The target is a tetratricopeptide repeat protein from an unclassified Micromonospora.

Target sequence: MGPDADPVRQGGIHLSLSEVLVQLGRYPEAMTEADRALTLFQAGNDRDREAAARNDIGWIHYLADDYEQALASCTEALALFEAVDNRSGQAYTWDSLGQAHHKLGHEDEASYCHQRSLDMLRELGHRYPEATILLHIGDCHEVGGRETEARLAWQEALAILEALDHPDAEDARARLSG

Starting minibinder: MSWLEELLAEFESPEELEEFSEAIKRAAKVLARRYGDEDLAERVFEKVDEEKLDLSDKEDIKKFFEALVEAFEKR

The two are predicted to dock like this:
């Protein structure tokens, strides 16, 4: 089995294709590719990449407005990231759970999940991911009509991105200019 | 890679192929954010510059996609 002799490599190809399909707005096809990746990562016993695939499956559900399924998949991803001690993966998964809870109107749960994500990224010193989570927190506040809280979160994200001299600072400025 | 070729066959005009290439760029940025690897997107974009890829050419788009796969493998 030439290329098929390494299921983890094949899984990476399918997961990458899934992300491209997400960006093309082709969510059912993206799900098919993510499911293939999940199966291949399981066959290769790569629990870290299995967790990433389950998180991506959850995010595809989120984009398709299937928020309960997003919660289910992301909860599974969180457990796997915990089992392999991938704290960066845990932080991103907490953010995904927070966003799904927010869409379901579960505001207390969303706030808890977002705070868990933020605390973990701060402990890790991962400044760029911290800024991306703050943008999401601000967006949730904006949708909830909490303009002051939204702008504070976006301003904090901007400060981080400017300190990093990162081009994504434009995303924060765009939010603040509206 | 036959799955990529089947998908790419749906994109024929330069505008459609550029849309596909933009999707690869956005996918790379998502992976960078998701895994906290701010260099991941840069590694993918550097391949485009180093090889002077024409992002409206199907063969060069395949190379671009392969760069995304390689970056993900190195996380």
């Amino acid at each position: 089995m030439g290329p098929d002799a390494d299921p983890v490599r094949q899984g990476g190809i399918h997961l990458s294709l899934s992300e491209v399909l997400v960006q093309l707005g082709r969510y059912p096809e993206a799900m098919t590719e993510a499911d293939r990746a999940l199966t291949l990562f399981q066959a290769g016993n790569d629990r870290d990449r299995e967790a990433a695939a389950r998180n991506d499956i959850g995010w595809i559900h989120y984009l398709a407005d299937d928020y309960e399924q997003a919660l289910a998949s992301c909860t599974e991803a969180l457990a796997l990231f915990e089992a392999v001690d991938n704290r960066s993966g845990q932080a991103y998964t907490w953010d995904s759970l927070g966003q799904a809870h927010h869409k379901l109107g579960h505001e207390d749960e969303a706030s808890y999940c977002h705070q868990r994500s933020l605390d973990m990224l701060r402990e890790l010193g991962h400044r760029y991911p911290e800024a991306t989570i703050l943008l999401h927190i601000g967006d949730c506040h904006e949708v909830g009509g909490r303009e002051t809280e939204a702008r504070l979160a976006w301003q904090e994200a901007l400060a981080i991105l400017e300190a990093l001299d990162h081009p994504d600072a434009e995303d924060a400025r765009a939010r603040l200019s509206g | 890679m036959s799955w990529l070729e089947e998908l790419l066959a749906e994109f024929e005009s330069p505008e459609e192929l550029e849309e596909f290439s933009e999707a690869i760029k956005r996918a790379a940025k998502v992976l960078a954010r998701r895994y906290g690897d701010e260099d991941l997107a840069e590694r993918v974009f550097e391949k485009v510059d180093e090889e002077k890829l024409d992002l409206s050419d199907k063969e060069d788009i395949k190379k671009f996609f392969e760069a995304l796969v390689e970056a993900f493998e190195k996380r």

All structures and binding effects described here are computed, not measured in a laboratory.

## Round 1

E19N/F20M/A23L/E73Q changes three helix 2 residues that touch target L24, with F20 also contacting target V20, and replaces E73 in helix 4, which forms a salt bridge with target R9. The variant is predicted to perform far worse than the incumbent, the starting design. No reliable pose emerges, so the cause is unresolved.

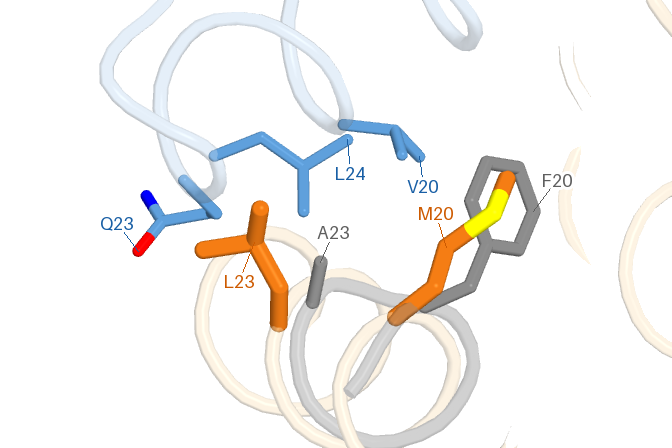
A23L and F20M, overlaid on the earlier pose near target V20, Q23 and L24, with old side chains gray, new ones orange and target residues blue. Each close-up shows one of several predicted models, with close polar atoms joined by dashes; a bond that most other predictions lack is treated as absent in the text.

## Round 2

R33F replaces a helix 2 arginine lying against target Y92, Y128 and T132. Swapping it in is expected to leave an equally good binder. The ring packs against target Y92 and P129, suggesting that this site does not need a positive charge.

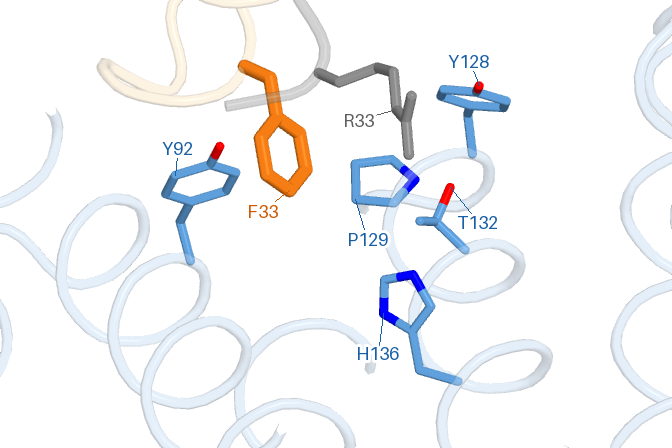
R33F near target Y92, Y128, P129 and T132.

## Round 3

F20E/Y35F/E38L/R75H alters helix 2 contacts with target V20 and L24 (F20) and A52 (Y35), and loop contacts with target Y128 (E38) and D48 (R75). The predicted result is a large loss in binding, with no dependable pose. Placing a charge against the nonpolar V20 and L24 is one plausible cost.

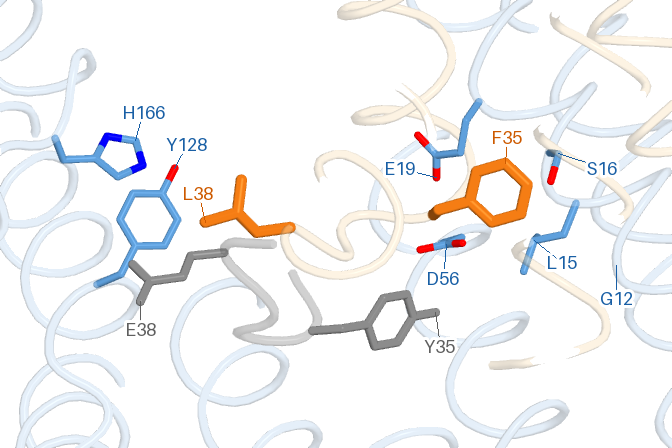
E38L and Y35F, overlaid on the earlier pose near target L15, D56 and Y128.

## Round 4

F20L shrinks the side chain resting on target V20 and L24. It has essentially no effect on predicted binding. Leucine only grazes these residues, but binder I24 now reaches target V20 and may compensate.

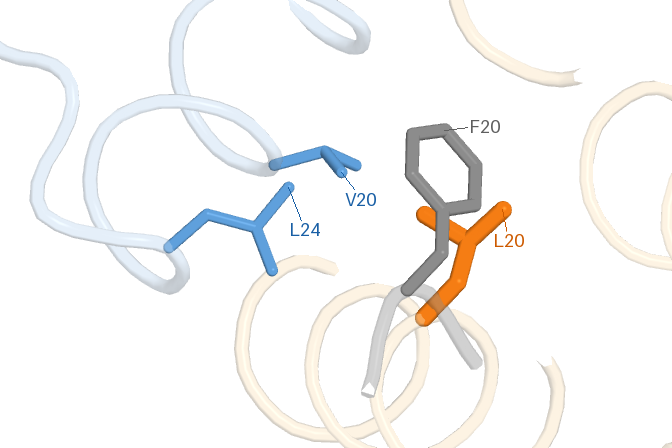
F20L beside target V20 and L24.

## Round 5

L7I/R33Y/L68F/F72Y alters contacts with target L21 (L7, helix 1), the Y92 patch (R33), and S16, G12 and L15 (L68 and F72, helix 4). The variant is predicted to perform on par with the incumbent. I7, Y33 and F68 add target L17, P129 and V20 respectively, while Y72 leaves target G12 and binder F11 leaves target L24. These shifts may cancel.

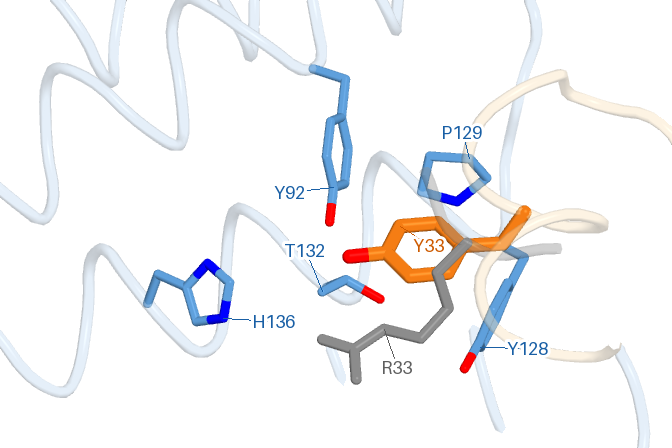
R33Y near target Y92, Y128, P129 and T132.

## Round 6

L4F/E19S/G36L/L68S replaces L68, which rests on target S16, and three marginal contacts: L4 in helix 1 with target L17, E19 with target L24, and the loop residue G36 with target S88 and P129. The swap is expected to leave a much weaker binder. S19, L36 and S68 make no lasting contact. Lost packing at 68 or lost glycine flexibility could contribute.

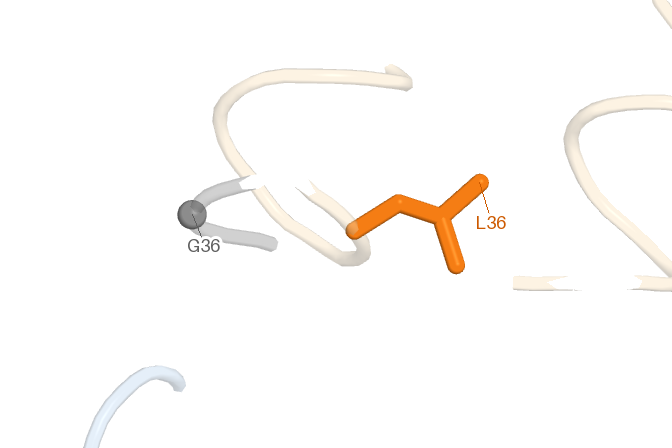
G36L, with the old binder overlaid on the new pose and no target residue near enough to draw.

## Round 7

E73D shortens the acid that packs and pairs with target R9 and whose backbone hydrogen-bonds to target R49. Predicted binding is level with the incumbent's. Aspartate keeps only the salt bridge, so the other contacts appear dispensable.

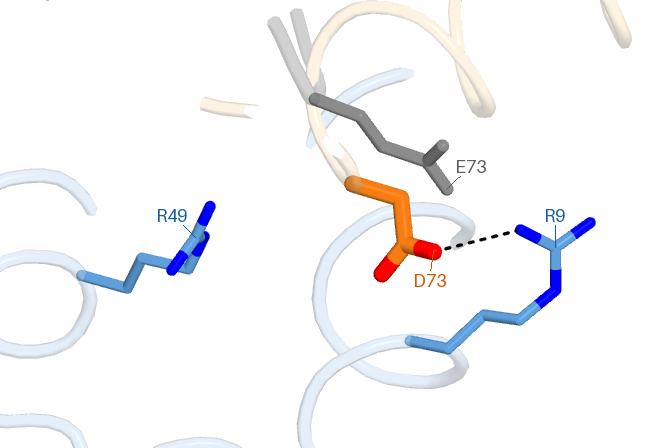
E73D near target R9 and R49.

## Round 8

R34M removes a helix 2 salt bridge to target D56. Introduced alone, it improves predicted binding, and the variant becomes the incumbent. Methionine packs against target N55, D56 and W59, and its backbone hydrogen-bonds to N55. Binder R33 also gains a salt bridge to target D95. A flexible nonpolar chain probably fits here better than a charged group that is costly to strip of water.

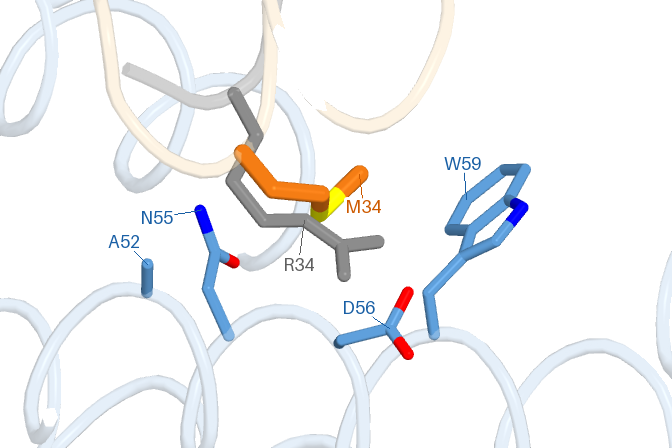
R34M, with the old binder overlaid on the new pose, near target A52, N55, D56 and W59.

## Round 9

F72L removes a ring that now touches target G12, L15, F41, R49 and A52. The variant is predicted to perform about as well as the incumbent. Leucine retains only the G12 contact and a backbone hydrogen bond to R49, so the ring's broad packing seems to add little.

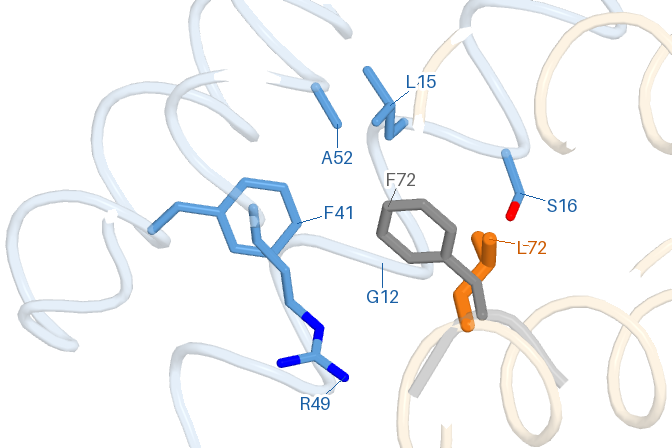
F72L among target G12, L15, F41, R49 and A52.

## Round 10

E73D returns on the R34M background, where E73 pairs with target R9 but also lies near the like-charged target D6. The swap is expected to leave an equally good binder. Aspartate keeps the salt bridge and avoids D6 but loses packing on R9, perhaps an even trade.

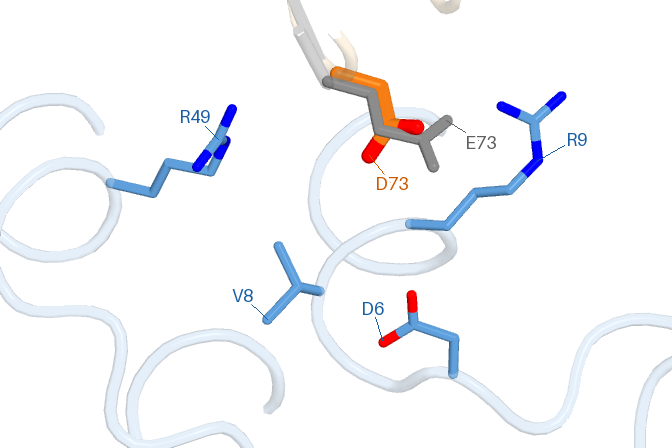
E73D near target D6, R9 and R49.

## Round 11

E19M/A27G/L68K/E73S changes the residues facing target L24, S16 and R9 (E19, L68 and E73), plus A27 in helix 2, which sits on target E19 and V20. The computed result is a loss in binding. M19 has no stable contact, G27 hardly reaches the target, K68 stays on S16 and S73 loses the salt bridge. Binder F20 also leaves target L24. Looser packing along helix 2, which glycine can destabilize, may be responsible.

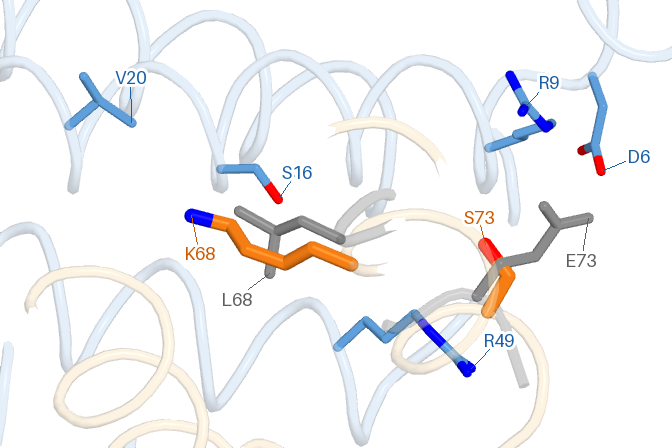
E73S and L68K near target R9, S16, V20 and R49.

## Round 12

W3E/R33F/Y35F/F72L replaces W3 in helix 1, on target H14; R33, at target Y92 and D95; Y35, against target D48, R49 and A52; and F72, beside target G12 and L15. Together they improve predicted binding, and all are carried into the new incumbent.

E3 forms a salt bridge with target R36. F33 packs against target Y92, L121, P129 and I133, F35 adds target L15, and L72 keeps just its backbone bond to target R49. Better nonpolar burial and the new charge pair are plausible reasons. R33F and F72L were each neutral alone, however, and no single substitution can be credited.

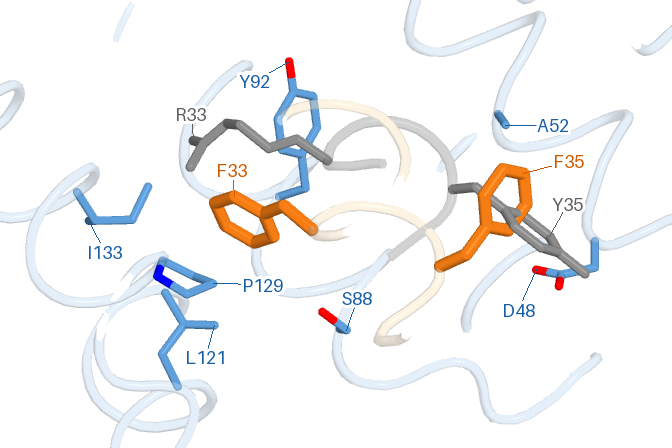
Y35F and R33F near target D48, A52, Y92, L121, P129 and I133.

## Round 13

V30I/F35N/F65L/E73L alters V30 in helix 2, on target E19 and Y92; F35, at target L15 and A52; F65 in helix 4, across target S16, L17 and V20; and E73, paired with target R9. The variant is predicted to perform worse than the incumbent. I30 loses Y92, N35 makes only glancing contacts and L65 keeps only L17. L73 trades its salt bridge for packing on target V8, R9 and R49. Losing the aromatic rings is a likely cost.

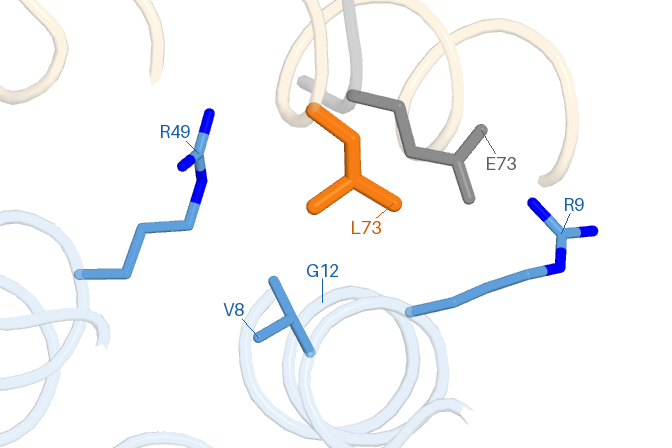
E73L near target V8, R9 and R49.

## Round 14

F20W/A27L/F35Y/V69L enlarges F20 and A27, both on target V20; F35, against target L15 and A52; and V69 in helix 4, on target I13. The swap is expected to leave a far weaker binder. W20 keeps its partners and both leucines gain some, but Y35 packs only on target D48, and the binder's E3 salt bridge is lost. The added bulk may shift the helices out of their close fit.

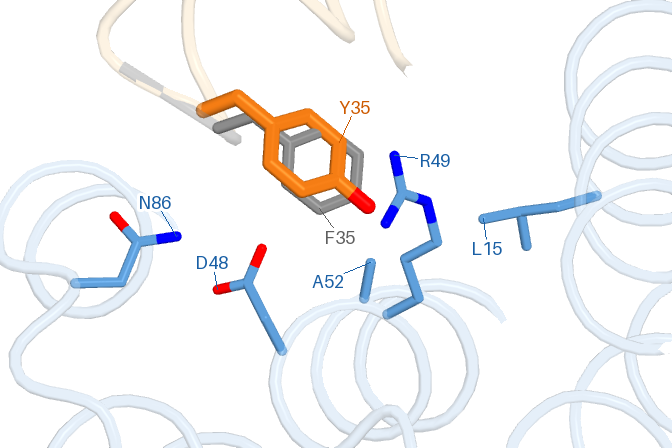
F35Y near target L15, D48, R49 and A52.

## Round 15

L4F/F11A/K29E/E73A changes L4, grazing target L17; the loop residue F11, on target L24; K29 in helix 2, brushing target Y128, H166 and D168; and E73, paired with target R9. The predicted result is parity with the incumbent. F4 packs on L17, and E29 hydrogen-bonds to Y128 and H166 despite the nearby acid D168. These gains may offset the contacts that both alanines give up.

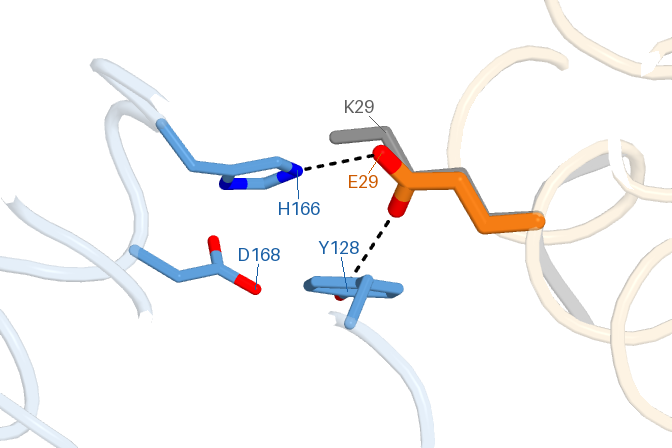
K29E near target Y128, H166 and D168.

## What the predictions favor

The best design is the round 12 variant, W3E/R33F/R34M/Y35F/F72L relative to the start, and it is predicted to bind far better than the starting design.

Final sequence: MSELEELLAEFESPEELEEFSEAIKRAAKVLAFMFGDEDLAERVFEKVDEEKLDLSDKEDIKKFFEALVEALEKR

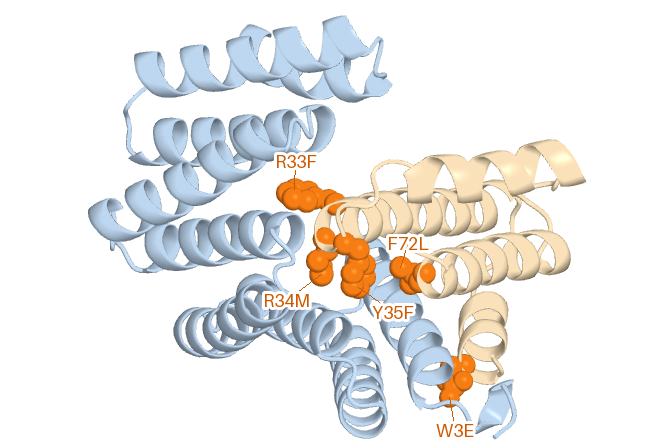
The final complex, with the target pale blue, the binder pale orange and the changed side chains as orange spheres.

The predictions favor a nonpolar stretch at binder positions 33 to 35. Methionine at 34 is the only substitution shown to help alone, and it finally lies against target A52, F81 and Y92. Beside it, F33 covers the target's Y92 and P129 patch, and F35 meets target L15 and A52.

The target's L17, V20 and L24 surface appears to want closely fitted hydrophobic groups: phenylalanine or leucine at binder position 20, alanine at 27 and phenylalanine at 65. Leucine or phenylalanine serves at 68 and 72. At the edges, binder E3, E10, E73 and R75 pair with target R36, R26, R9 and D48, although the E73 bridge seems expendable.

Changes to avoid are a charge or tryptophan at 20, glycine or leucine at 27, asparagine at 35, and serine or lysine at 68. Each appears only alongside other substitutions, so these cautions are inferences.